# Fitting a minibinder to a HepT-like protein

The starting design is a 64-residue minibinder that lays two helices against its target, a HepT-like domain-containing protein from unclassified Candidatus Latescibacteria. All structures and binding outcomes here are computed, and none has been tested by experiment.

Target: MDKFGEMVKALSEELAAMDALRGELTSLRKAPYPGVYRAQGSVLHDFYTACERIFLRIAKDIDGDVPQGEHWHIELIKRMASERGDIRPEVISEDLARALRPYLGFRHVFRNIYGYELHPDRLRPLIERFDETFDGFQEEIQRFMVFLKQVLDEL

Starting design: MAKLSKKEKREAFRKGQREAVEAYHAAQERIEEEYGGEEKERRLDELLSEFFAAYWRLEKKYLQ

The binder's first helix meets the target around Val109, Ile113 and Arg122. Its second runs past the target's Arg101 and His108 to the loop from Gly69 to His71. Throughout, residues numbered above 64 belong to the target, and every swap is in the binder. Each step builds on the best design so far and is compared with it.

## The second helix and the target's histidines

Q: What follows from swapping Glu41 to Gln, Phe52 to Gln and Ala53 to Glu?

A: Predicted affinity is lower, so the starting design stays. The original residues rest against target Arg98, the His73–Leu104–His108 patch and Glu70, respectively. Glu53 might repel Glu70, but the variant cannot be placed reliably, so the cause is uncertain.

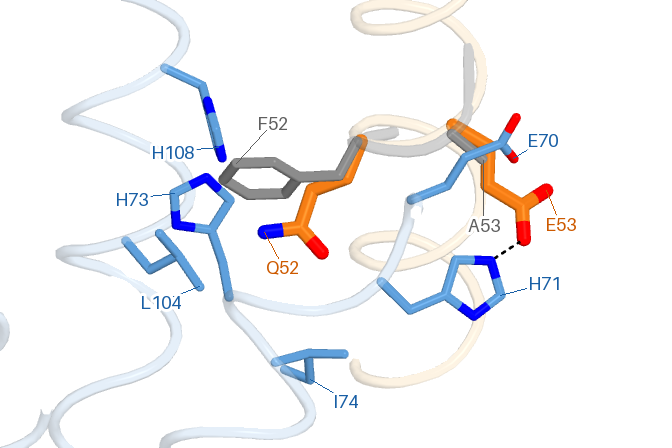
Phe52 to Gln and Ala53 to Glu near target Glu70, His73 and His108, with old side chains gray, new ones orange and target residues blue. In every panel, a dashed line is a polar contact in that particular model; the text counts only contacts that most of the models share.

Q: What about Phe52 to Asp alone?

A: This swap is expected to enhance affinity and is carried forward. Phe52 lies against target His73, Leu104 and His108, whereas Asp52 hydrogen-bonds to both histidines and to the backbone of His73 and Ile74. A short carboxylate seems well suited to these donors.

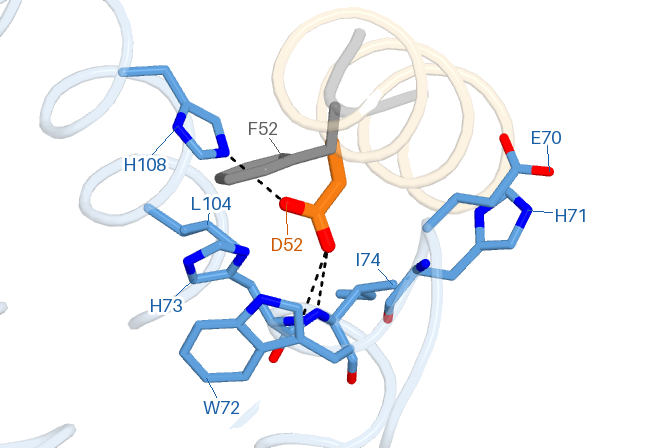
Phe52 to Asp among target His73, Ile74 and His108.

Q: How do Val21 to Ala, Glu38 to Met and Asp52 to Gln fare together?

A: They are expected to reduce affinity and are dropped. Gln52 touches the target histidines without Asp's hydrogen bonds, Met38 gives up a salt bridge to Arg98, and Ala21 only grazes Val109. Any of these losses could contribute.

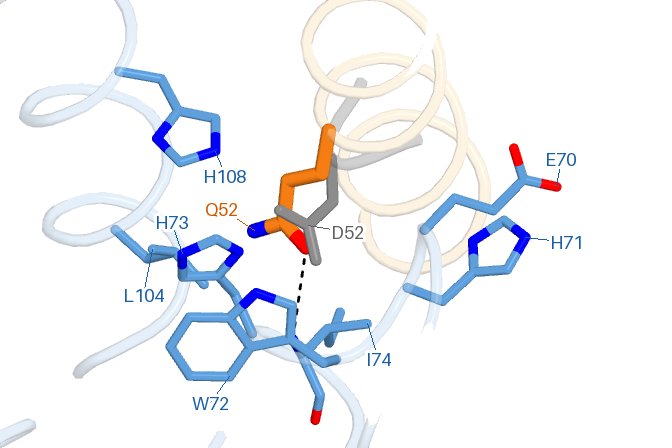
Asp52 to Gln beside target His73, Leu104 and His108.

Q: What does Asp45 to Asn do?

A: Predicted affinity hardly moves, and Asp stays. Salt bridges to target Lys78 and Arg101 give way to a hydrogen bond with Arg101, suggesting that this charge is dispensable.

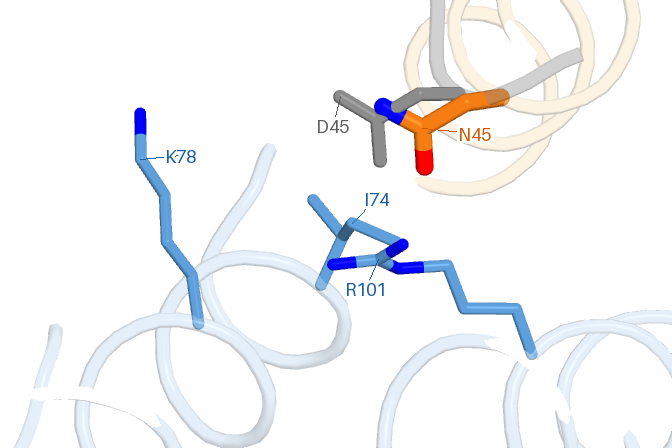
Asp45 to Asn near target Lys78 and Arg101.

## The central patch and its edges

Q: What happens with Phe13 to Leu and Arg14 to Tyr?

A: Predicted affinity is about the same, and neither is kept. Position 13 makes no lasting contact either way. Tyr14 leans on target Tyr114, which Arg14 only brushes, for no evident benefit.

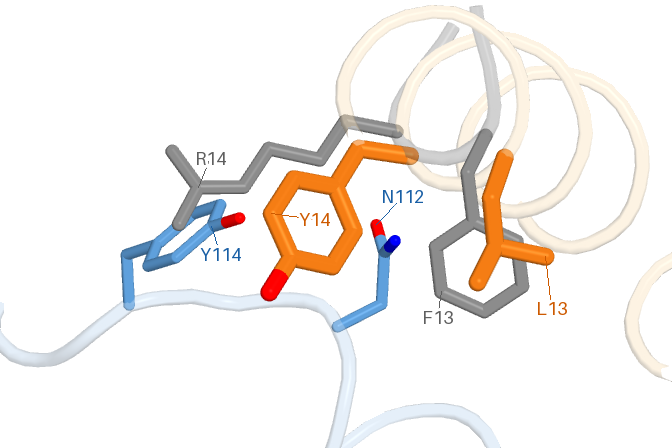
Phe13 to Leu and Arg14 to Tyr near target Asn112 and Tyr114.

Q: And Phe51 to Val?

A: Predicted affinity is lower, so Phe stays. Its ring covers target Gly105, His108 and Val109, while Val reaches only His108. Glycine has no side chain, so filling the space above it probably takes a large residue.

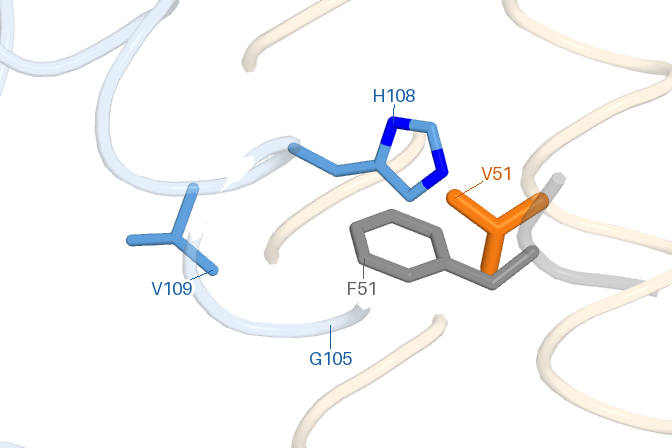
Phe51 to Val facing target Gly105, His108 and Val109.

Q: What comes of Glu29 to Asp with Ala53 to Gly?

A: Predicted affinity is much higher, making this the best design so far. Asp29 preserves the salt bridge to target Arg122. Gly53 only skims Glu70 and His71, losing Ala's contact and backbone hydrogen bond with Glu70. Elsewhere, binder Gln17 gains a hydrogen bond to the His108 backbone. The binder may settle differently, but the contacts do not explain so large a gain or assign it to either swap.

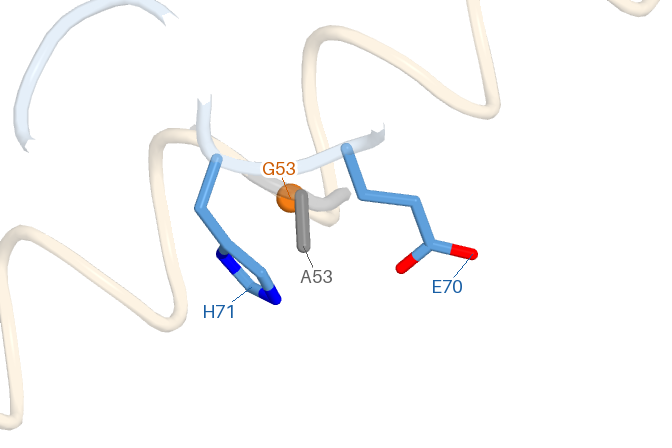
Ala53 to Gly beside target Glu70 and His71.

Q: What is the effect of Leu47 to Ala?

A: Predicted affinity is essentially unchanged, and Leu remains. Neither side chain makes steady contact with the target.

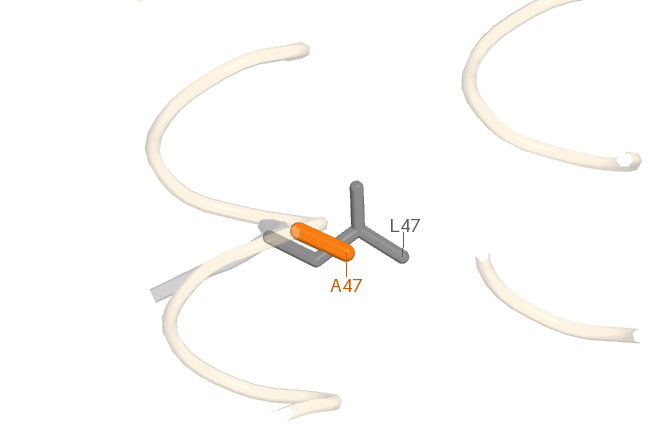
Leu47 to Ala, with no target residue close enough to draw.

Q: How does Gln17 to Ala turn out?

A: It is expected to reduce affinity and is set aside. Gln17 hydrogen-bonds to the backbone of target His108, Val109 and Arg111. Ala merely rests against Asn112, and the missing bonds probably account for the drop.

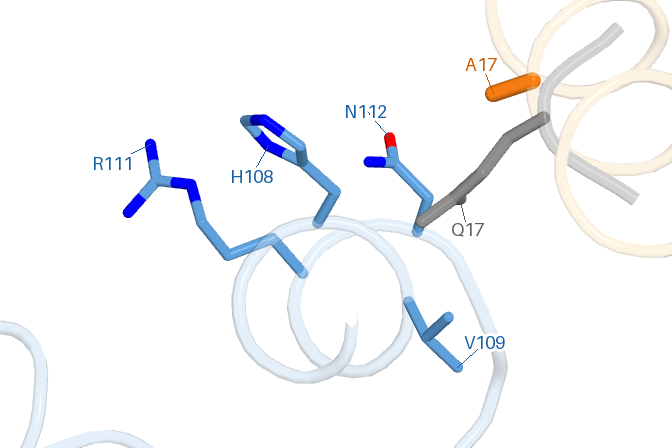
Gln17 to Ala near target His108, Val109, Arg111 and Asn112.

Q: What results from Leu48 to Lys with Tyr55 to Asp?

A: Predicted affinity is far lower, and both are discarded. Leu48 nestles against target Ile74, Arg101 and Leu104, while Tyr55 contacts His108 and hydrogen-bonds to Asn112. Burying charges here could be costly, especially Lys beside Arg101, but the variant has no dependable binding position to confirm this.

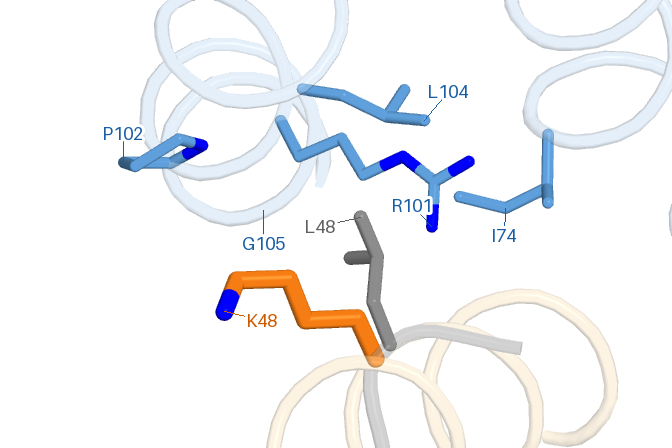
Leu48 to Lys near target Ile74, Arg101 and Leu104.

Q: What about Val21 to Ala by itself?

A: Predicted affinity holds level, and Val is retained. Ala largely withdraws from target Val109, but binder His25 now touches that residue and may compensate.

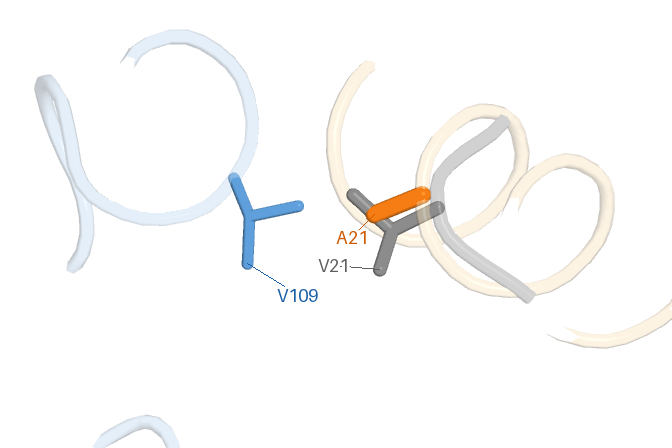
Val21 to Ala opposite target Val109.

## Around His108 and the neighboring loop

Q: What do Gln17 to Ala, Glu32 to Arg and Tyr55 to Met do together?

A: They are expected to enhance affinity, and all three are carried forward. Ala17 again trades hydrogen bonds for contact with target Asn112. Arg32 grazes Pro125, where Glu made no steady contact, and Met55 stays against His108 without Tyr's bond to Asn112. Binder Val21 gains contact with Ile113, and Tyr24 and His25 with Val109. Since Ala17 alone lowered predicted affinity, the gain presumably depends on one or both of its companions.

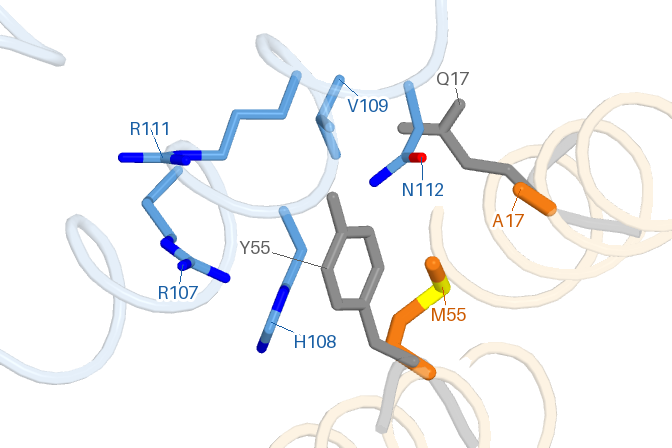
Gln17 to Ala and Tyr55 to Met around target His108 and Asn112.

Q: How do Tyr24 to Asn, Met55 to Tyr and Arg57 to Leu fare?

A: Predicted affinity is much lower, so none is kept. Asn24 loses hold of target Val109, and Leu57 cannot form Arg's salt bridge with Glu70. Tyr55, like Met, meets His108. Both lost contacts are plausible causes.

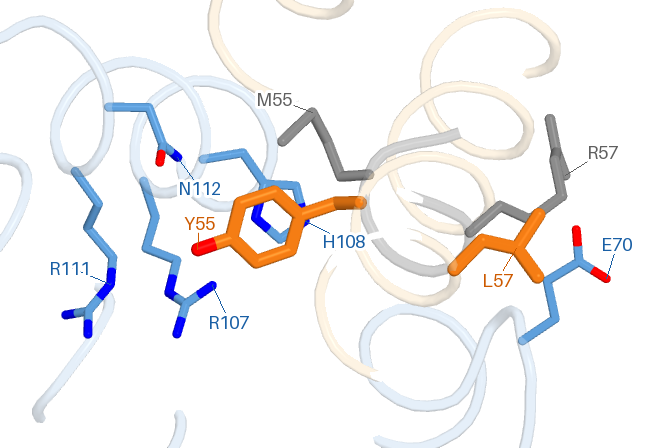
Met55 to Tyr and Arg57 to Leu near target His108 and Glu70.

Q: What about Ser49 to Leu, Asp52 to Ala and Met55 to Tyr?

A: This set is expected to reduce affinity sharply and is dropped. Leu49 lies against target His71 and Ile74 in place of Ser's backbone bond to His71, and Tyr55 adds a hydrogen bond to Asn112. Ala52 forfeits the bonds to His73 and His108, a likely cost given the earlier result for Asp alone.

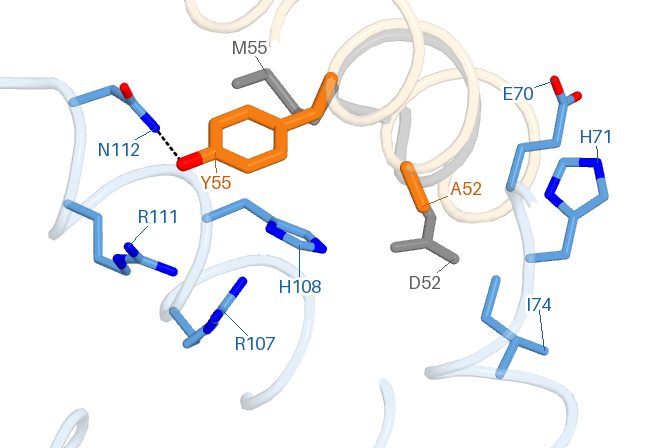
Asp52 to Ala and Met55 to Tyr near target Ile74, His108 and Asn112.

Q: What happens with Tyr24 to His, Arg32 to Gln and Met55 to Tyr?

A: Predicted affinity falls steeply, leaving the best design so far in place. His24 loses contact with target Val109 and Gln32 loses the faint touch on Pro125, while Tyr55 bonds to Asn112. Like Asn, His may be too small and polar for position 24, though neither swap is tried alone.

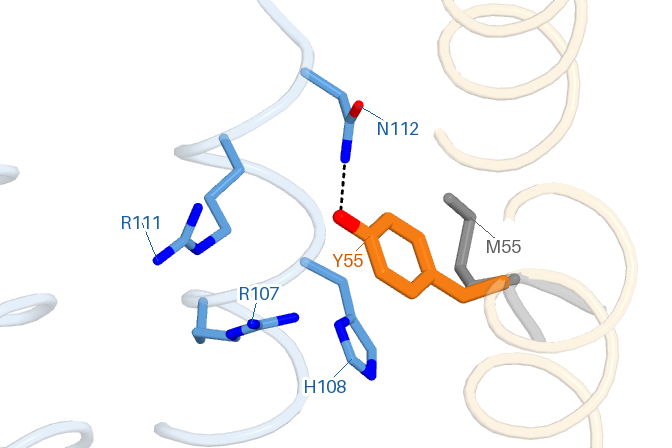
Met55 to Tyr beside target His108 and Asn112.

Q: And Met55 to Tyr with Trp56 to Tyr?

A: Predicted affinity is lower, and neither is adopted. Tyr55 again bonds to target Asn112. Tyr56 keeps contact with Gly69 and Glu70 and reaches Trp72, but lacks the hydrogen bond Trp makes to the Gly69 backbone. That loss may matter, as may the lost bond between binder Asp52 and target His73.

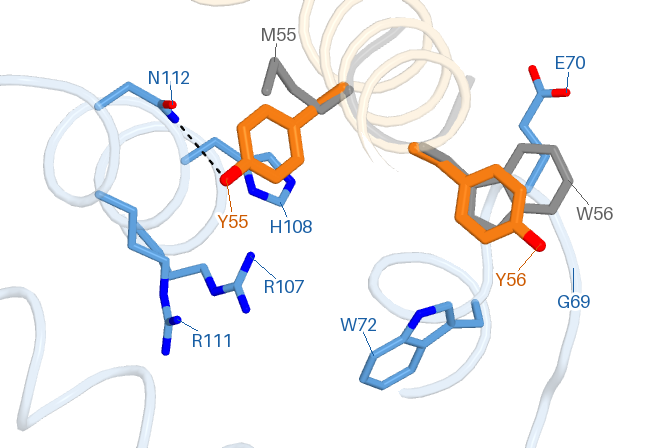
Met55 to Tyr and Trp56 to Tyr near target Gly69, Glu70, Trp72 and His108.

Q: What does Leu47 to Ala do in the current design?

A: No real change in affinity is predicted, so Leu stays. Both side chains again sit clear of the target.

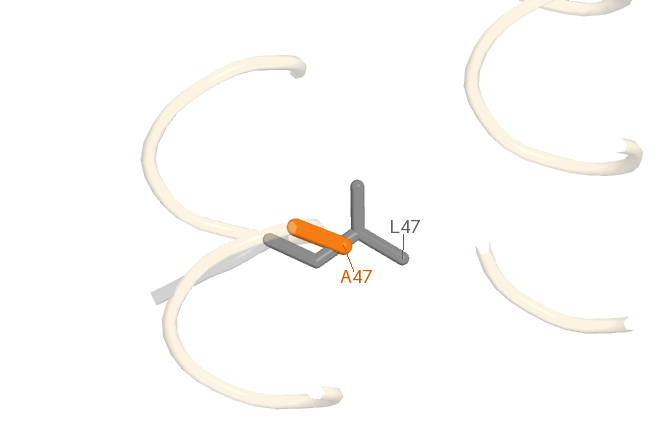
Leu47 to Ala, with no target residue near enough to show.

Q: What follows from Phe13 to Leu, Tyr24 to Phe and Ser49 to Leu?

A: Predicted affinity is similar, and the swaps are not kept. Leu13 loses a glancing contact with target Asn112. Phe24 still meets Val109, suggesting that Tyr's hydroxyl is unnecessary. Leu49 retains the backbone bond to His71 and adds contact with His71 and Ile74.

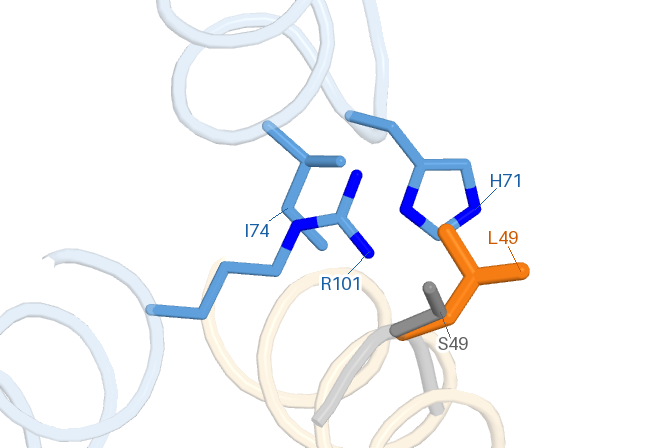
Ser49 to Leu near target His71 and Ile74.

## The whole interface

The best design overall carries Gln17 to Ala, Glu29 to Asp, Glu32 to Arg, Phe52 to Asp, Ala53 to Gly and Tyr55 to Met. Its interface is modelled with confidence, and its predicted affinity is far higher than the starting design's.

Final design: MAKLSKKEKREAFRKGAREAVEAYHAAQDRIREEYGGEEKERRLDELLSEFDGAMWRLEKKYLQ

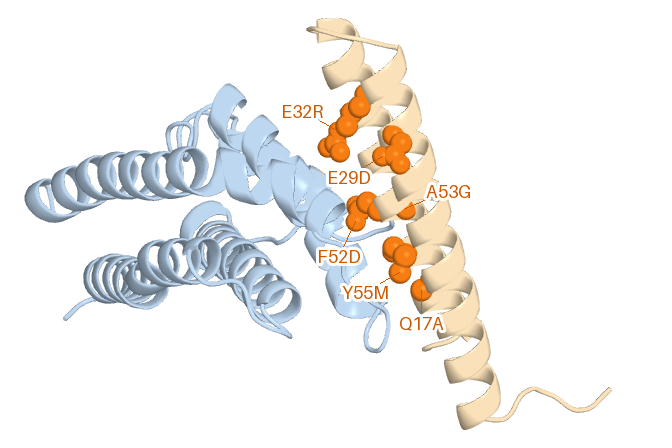
The final complex, with the target pale blue, the binder pale orange and side chains that differ from the start as orange spheres.

## What this target wants

The clearest predicted preferences are Asp at binder position 52, hydrogen-bonding to target His73 and His108, and a large hydrophobic residue such as Phe51 over Gly105 and Val109.

Evidence from combined swaps is less direct. It favors Tyr or Phe at 24 against target Val109, Leu48 by Arg101, Met55 against His108, and Trp56 and Arg57 along the Gly69–Glu70 loop. Asp29, paired with Arg122, is favored together with Gly53. Positions 13, 14, 21, 45, 47 and 49 appear more tolerant.

The predictions argue against shrinking Phe51, replacing Asp52, putting smaller polar residues at 24, or introducing charges at 48 and 55 together. They favor removing Gln17's hydrogen bonds only in the company of Arg32 and Met55.